# Mutating an antibody Fv against Cystatin-B

The target is Cystatin-B: MFYMWTESEQFGIMSMTGMSSELQDAIPEVQIICRKIRPHAEIQAGKNYYVFIAVKYKTQLVNGTNYFIKVHVGGDEYVHLRVYESLPHAGSKLELCGIQMSKTRFDPVEFF

The starting Fv, with each chain numbered sequentially: VH: QVQLQESGPGLVKPSETLSLTCTVSGYSITSGGSWNWIRQPFGKGLEWMGYIISNGRTRFNPSLKNRVTISRDTSKNQFSLKLSSVTAADTAVYYCARDKEPFSMEYWGQGTTVTVSS VL: DIQMTQSPSSLSASVGDRVTITCRASQDIYNLLNWYQQKPGKAPKLLIYYARLLHSGVPSRFSGSGSGTDYTFTISSLQPEDIATYFCQQVGPTGYTFGGGTKLEIK

Computed backbone of the complex, before any changes:
């Protein structure tokens, strides 16, 4: 995705393309997304992760949903994913749009 | 260390509302996790009743949906259960529990027995 | 709503035996399955999460396996302190479901 977002587009100041959520604890729906997208993330990262467990996420409504997910991958290592889910009438298809590697538990989940 | 403790009346009359509170210490209920109510009739299995998550969103067991409400008081670091229109079938031990990543109930209260009887 | 079928409902075994308990879900639950131990008069204790990961402080004789709809909990060598009721639990978008429980006794 081309970067059109900044930190100034936080809650209360909606993006030009849709609504954004606050940081949330992962819920089972998000873990299912992570399990489905895991093979794509491992290929793109060039790694086989030990675990792949969602911990935090944000959403952004954009003719579908962008998910920005902090994922625990083993030890003190995290990755942040951007995953797009299309609308139900378009099949609710998932696409891995980006991965940020080498994150820590303290790195904030940002839009990217 | 996170600790959870249930409190409320041990006896409730039929048709009335059961009301329980879980007091949480050692962790803020707004900082993370989901805050659950589970019950267990004597000699029977566990039944998840619902949760409230750190941002205030709730989800309830569909079999109880019309009767259950879960709320919180963040200033007291408490979350509460209300179960309306109780019958003898609602007699059980009631637990509060916290789950977080990876969606597992790591911390439980000790449980409180509620008897529904006239 | 996801149904969880846990079997057996009760089990009697000797110290040192390998014990196996199963849970079957009515649909794929994506390894979102936990195992708990409950002793009489006590709250459940978490043993296994995400189908196969050992909770902190849990002895290595406990393990979990499975995927999709079929999950297995194993005690490799039964100890006297393992007398308890064991429950599986699925967690998912529509809510949480516990299995019916397995009461484990020592012969």

All structures and outcomes here are computed predictions, and binding was never measured.

## Step 1: heavy-chain G32D and I53L

With heavy-chain G32D and I53L, the design ranks far better than the start and becomes the current lead. In CDR-H1, Asp32 keeps glycine's marginal contact with target Asp25 and just reaches target Lys56. In CDR-H2, Leu53 grazes target Ile27, where isoleucine had no stable contact. Charge attraction and hydrophobic contact may help, but such faint contacts hardly explain the gain, and neither mutation is tested alone.

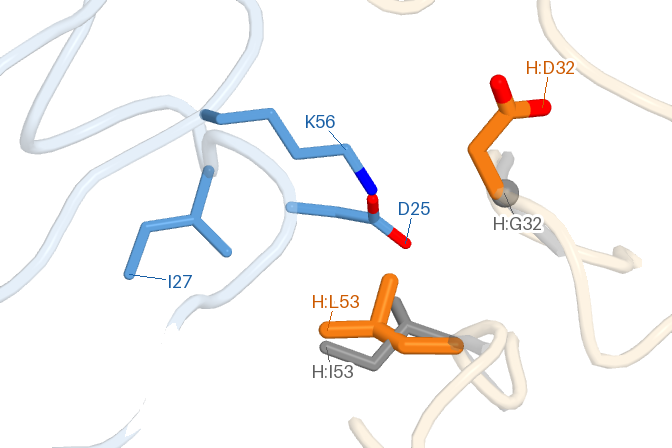
Heavy-chain G32D and I53L, with the old binder overlaid on the new pose, showing old side chains in gray, new ones in orange and target Asp25, Ile27 and Lys56 in blue. These views use one predicted model apiece and draw its polar contacts as dashes; the discussion ignores those that don't recur across predictions.

## Step 2: heavy-chain R57Q and light-chain L32T

Heavy-chain R57Q with light-chain L32T ranks far worse than the current lead. Arg57 in CDR-H2 normally hydrogen-bonds to target Gln24, while Leu32 in CDR-L1 rests against Gln31 and Ile32 of the target helix. Shorter side chains may fail to reach these partners, but the variant cannot be placed reliably enough to tell.

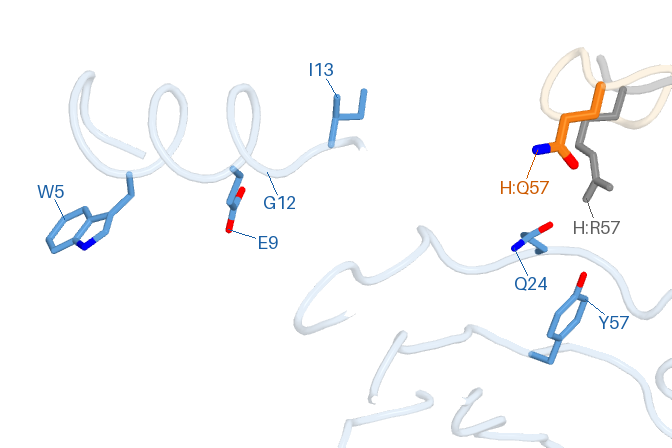
Heavy-chain R57Q, with target residues including Gln24 and Tyr57.

## Step 3: heavy-chain S54G and light-chain T94S

Combining heavy-chain S54G and light-chain T94S gives a worse rank. Glycine lacks the hydroxyl of CDR-H2 Ser54, and the hydrogen bond to target Asp25 disappears. This is the likelier cause, since neither residue at position 94 in CDR-L3 consistently meets the target.

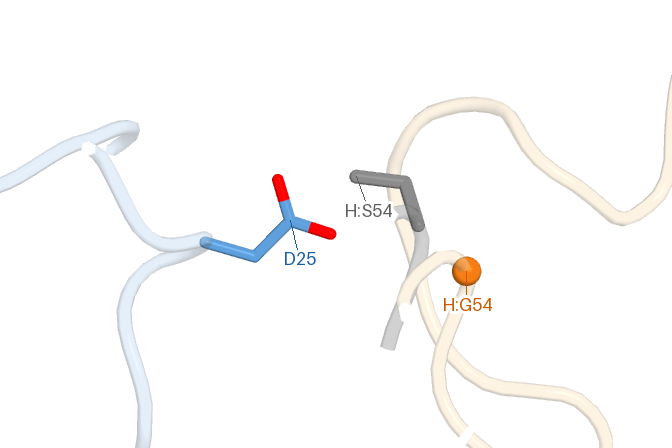
Heavy-chain S54G beside target Asp25.

## Step 4: heavy-chain R59Q and P102G

The heavy-chain pair R59Q and P102G ranks far worse. In the current lead, Arg59 in CDR-H2 forms a salt bridge with target Glu29, and Pro102 in CDR-H3 lies against target Ile53. The variant has no dependable pose. Losing the charge, loosening the loop with glycine, or both could be responsible.

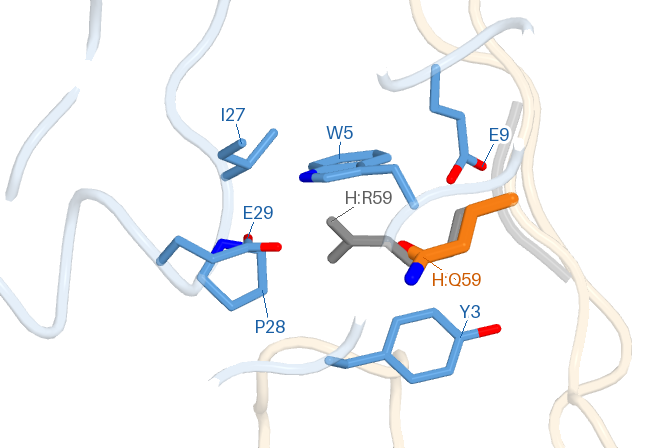
Heavy-chain R59Q overlaid on the earlier pose, near target Ile27, Pro28 and Glu29.

## Step 5: heavy-chain R57K and light-chain Y96V

Heavy-chain R57K plus light-chain Y96V ranks far worse, and its placement is uncertain. Lysine keeps the charge but lacks arginine's branched hydrogen-bonding group, so it may not preserve the bond to target Gln24. Valine removes a CDR-L3 ring that skims target Pro28 and might also support neighbouring loops.

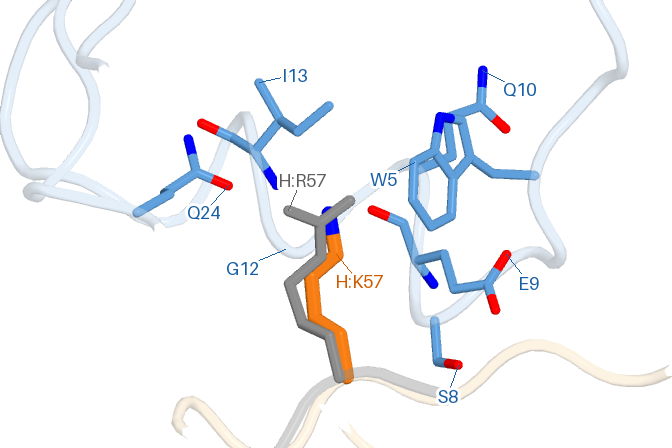
Heavy-chain R57K overlaid on the earlier pose, with target residues including Glu9 and Gln24.

## Step 6: heavy-chain T58F and light-chain Y96M

With heavy-chain T58F and light-chain Y96M, the rank is far worse and no reliable complex emerges. Thr58 in CDR-H2 has no regular target partner, and Tyr96 only brushes target Pro28, so the contacts explain little. Both variants lacking a ring at position 96 fare badly, though each carries a second mutation.

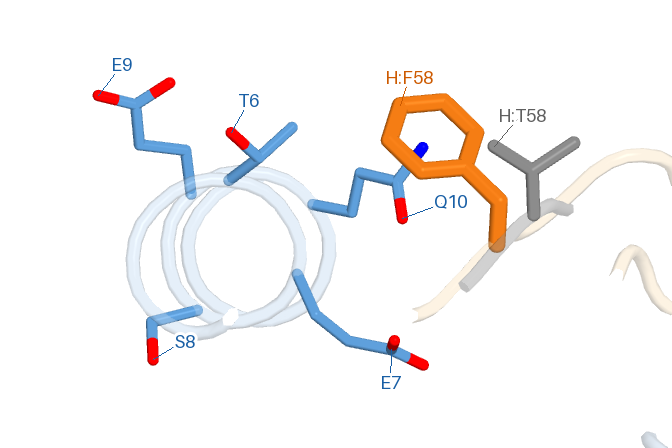
Heavy-chain T58F with target Thr6 through Gln10.

## Step 7: heavy-chain E101Y

Heavy-chain E101Y ranks better and joins the current lead. Glu101 in CDR-H3 lay against target Ile53 and Val55, whereas tyrosine contacts target Ile53 and His72 and hydrogen-bonds to the histidine. An aromatic ring probably suits this hydrophobic strand surface better than a carboxylate, which is costly to shield from water. Elsewhere, light-chain Arg52 gains a hydrogen bond to the backbone of target Tyr50.

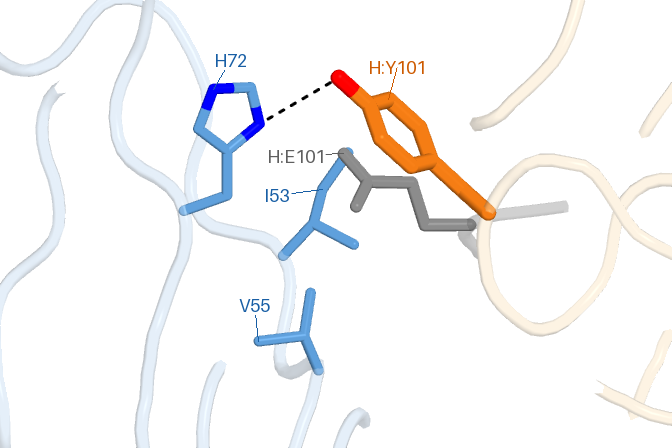
Heavy-chain E101Y with target Ile53, Val55 and His72.

## Step 8: heavy-chain G33E and F60L

Heavy-chain G33E and F60L together rank far worse. Glu33 in CDR-H1 makes a backbone hydrogen bond to target Asp25, which glycine only grazed, and heavy-chain Asp32 gains a salt bridge with target Lys56. Position 60 in CDR-H2 stays out of steady contact. These contacts do not explain the drop. Glutamate may strain the loop or repel target Asp25, or Phe60 may matter within the antibody.

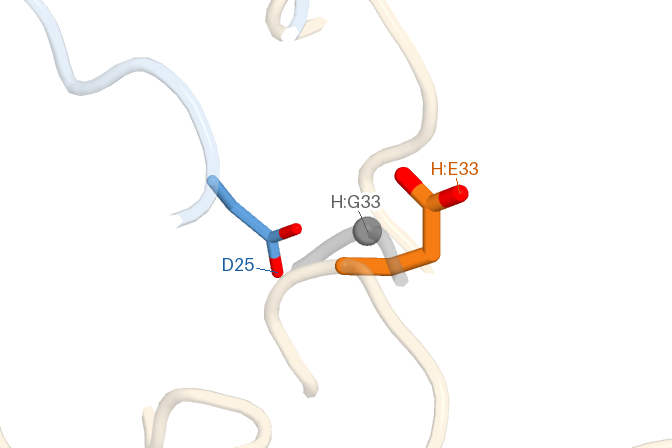
Heavy-chain G33E beside target Asp25.

## Step 9: light-chain Y96W

Light-chain Y96W ranks about the same and is not kept. Tryptophan sits more fully against target Pro28 than tyrosine does, without evident benefit. Its tolerance fits the idea that this position prefers an aromatic ring.

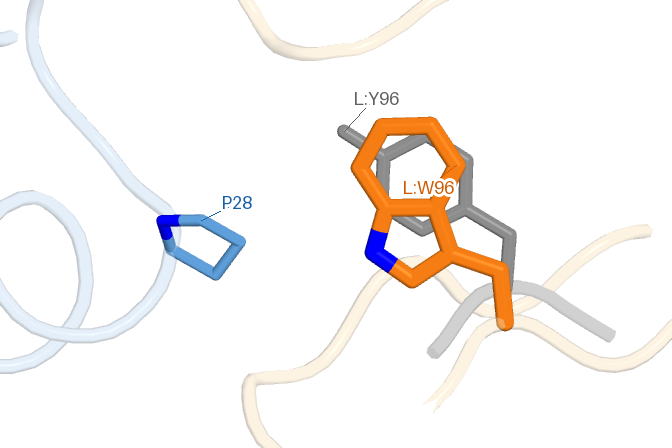
Light-chain Y96W beside target Pro28.

## Step 10: heavy-chain Y101F and light-chain P93K

Pairing heavy-chain Y101F with light-chain P93K makes the rank far worse. Phe101 lies along target Ile53, Ala54 and Val55 but, lacking a hydroxyl, loses the bond to target His72. In CDR-L3, Lys93 retains proline's contact with target Glu29 but gives up target Ile32. Either loss could matter, and new packing of light-chain Val91 against target Pro28 does not compensate.

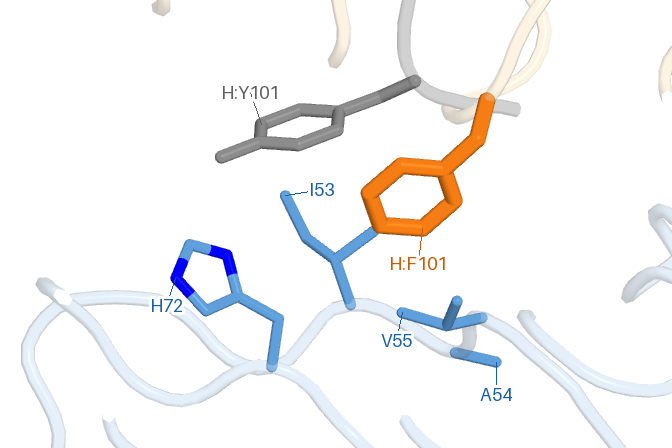
Heavy-chain Y101F with target Ile53, Ala54, Val55 and His72.

## Step 11: heavy-chain F103D

On its own, heavy-chain F103D ranks far worse. Phe103 in CDR-H3 covers target Ala26, Ile27, Pro28 and Gln31, where a loop enters the helix. Aspartate holds none of these contacts, although light-chain Val91 now meets target Pro28. This largely nonpolar patch appears to favor a broad hydrophobic partner over a small charged one.

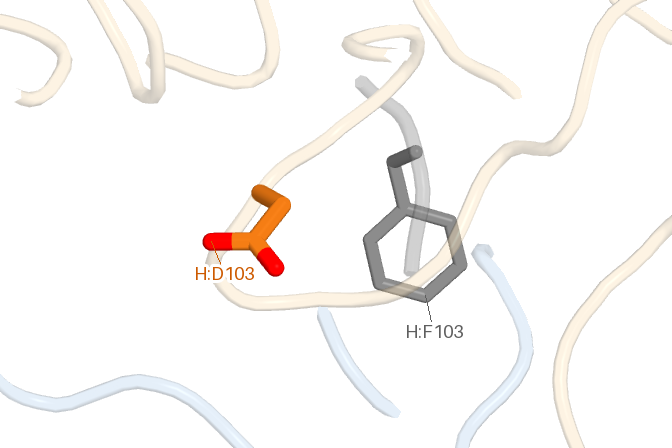
Heavy-chain F103D, with the old binder overlaid on the new pose and no target residue close enough to draw.

## Step 12: heavy-chain G33K and R59W

The variant carrying heavy-chain G33K and R59W ranks far worse and has no trustworthy pose. Tryptophan cannot replace arginine's salt bridge to target Glu29, and lysine adds bulk where glycine sat close to target Asp25. This echoes steps 4 and 8, although neither position is changed in isolation.

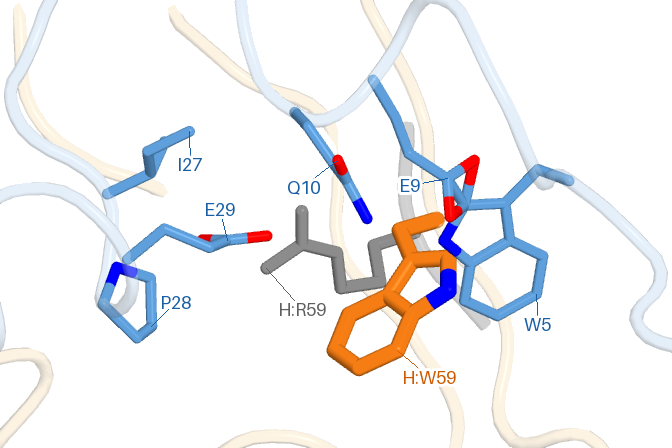
Heavy-chain R59W overlaid on the earlier pose, near target Ile27, Pro28 and Glu29.

## Step 13: light-chain N31D and R52D

Light-chain N31D and R52D rank better, and both enter the current lead. In CDR-L1, Asp31 turns a glancing contact with target Arg35 into a salt bridge. In CDR-L2, Asp52 makes no lasting contact, giving up arginine's bond to the target Tyr50 backbone but removing a positive charge near target Arg38. Both mutations plausibly improve the charge match with this basic patch, though their shares are unknown.

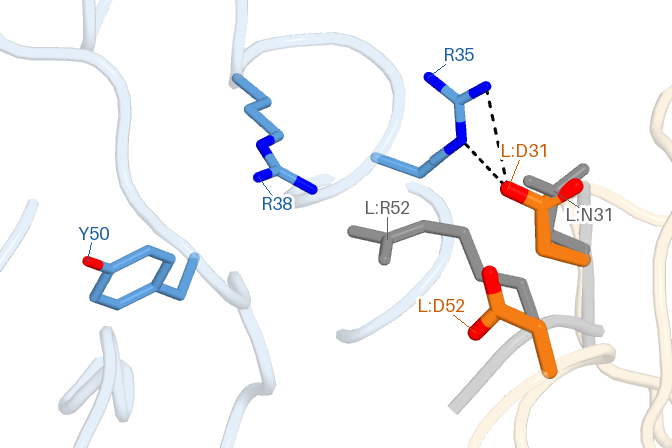
Light-chain N31D and R52D with target Arg35, Arg38 and Tyr50.

## Step 14: heavy-chain S31D and K100L

Heavy-chain S31D and K100L leave the rank essentially unchanged and are set aside. Neither original residue steadily engages the target. Asp31 in CDR-H1 gains only a faint contact with target Lys56, and Leu100 in CDR-H3 gains none.

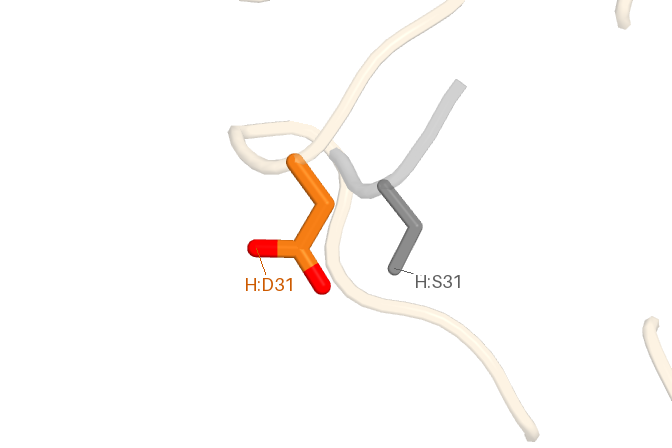
Heavy-chain S31D, with no target residue near enough to draw.

## Step 15: heavy-chain S31D and N55D

Heavy-chain S31D with N55D ranks about level with the current lead, which stays. Asp31 again grazes target Lys56. In CDR-H2, Asp55 trades asparagine's slight contact with target Gln24 for a place near the like-charged target Asp25. Heavy-chain Arg57 gains packing against target Gln24 and hydrogen bonds to target Tyr57 and the Asp25 backbone, while heavy-chain Gly33 loses its backbone bond to that aspartate. Gains and losses may cancel.

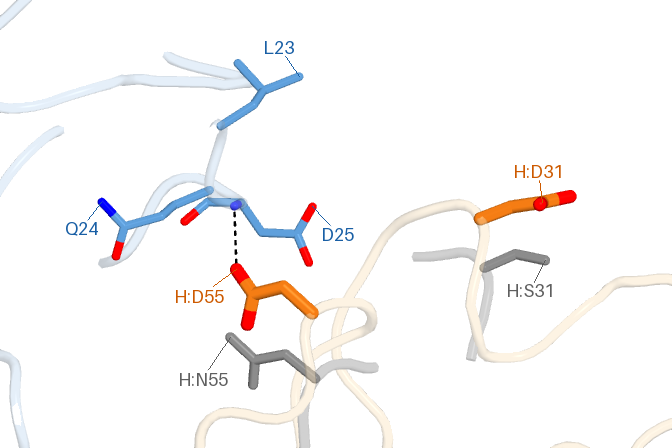
Heavy-chain S31D and N55D with target Leu23, Gln24 and Asp25.

## Step 16: light-chain L32K

Light-chain L32K ranks far worse, with no convincing placement on the target. Leucine fits against target Gln31 and Ile32, where lysine would probably bury a charge near target Arg35. Together with the threonine variant in step 2, this suggests that the position needs a hydrophobic side chain.

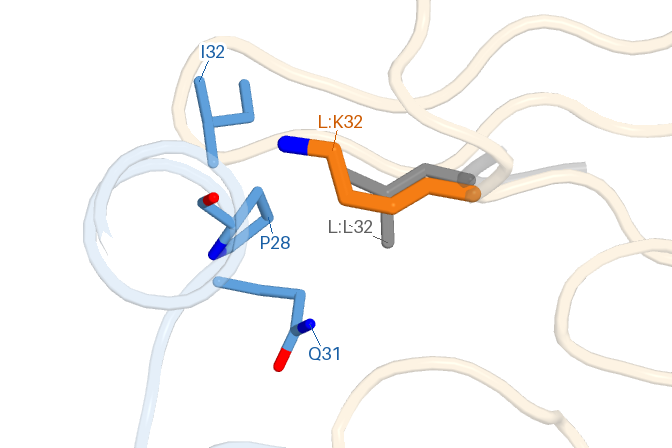
Light-chain L32K overlaid on the earlier pose, with target Pro28, Gln31 and Ile32.

## The final design

The best design comes from step 13 and carries heavy-chain G32D, I53L and E101Y with light-chain N31D and R52D. It ranks far better than the start, and its interface is predicted with confidence.

Its sequence is: VH: QVQLQESGPGLVKPSETLSLTCTVSGYSITSDGSWNWIRQPFGKGLEWMGYILSNGRTRFNPSLKNRVTISRDTSKNQFSLKLSSVTAADTAVYYCARDKYPFSMEYWGQGTTVTVSS VL: DIQMTQSPSSLSASVGDRVTITCRASQDIYDLLNWYQQKPGKAPKLLIYYADLLHSGVPSRFSGSGSGTDYTFTISSLQPEDIATYFCQQVGPTGYTFGGGTKLEIK

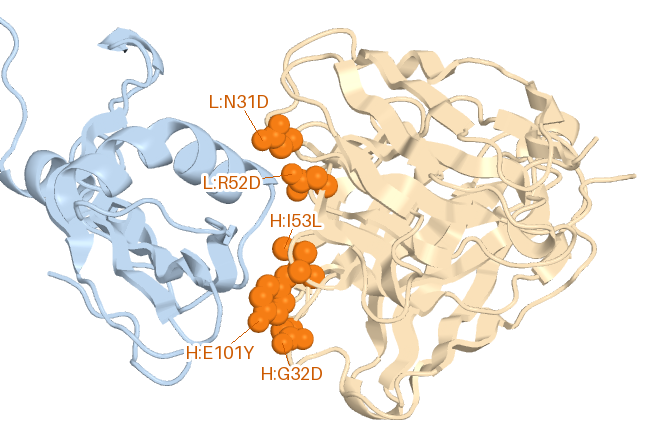
The final complex, with the target in pale blue, the binder in pale orange and side chains that differ from the start as orange spheres.

## What Cystatin-B wants from a binder

The predictions favor hydrophobic cover for the target helix and the loop before it. Heavy-chain Phe103 and light-chain Leu32 have the clearest support, with light-chain Tyr30, Tyr50 and Pro93 extending that surface. Against the target strand, heavy-chain Pro102 meets Ile53, and tyrosine is preferred to glutamate at heavy-chain 101. In the final model this tyrosine rests on target Val55, so its bond to target His72 is less certain.

Around this core, the models favor matched polar partners: heavy-chain Gly33 and Ser54 for target Asp25, heavy-chain Arg57 for target Gln24, heavy-chain Arg59 for target Glu29, and light-chain Asp31 for target Arg35. They also favor heavy-chain Asp32 and Leu53, tested only together.

The predictions argue most directly against charges at heavy-chain 103 and light-chain 32. Paired mutations suggest also avoiding replacement of heavy-chain Arg57 or Arg59, bulk at heavy-chain 33, loss of the ring at light-chain 96, and positive charge near target Arg38.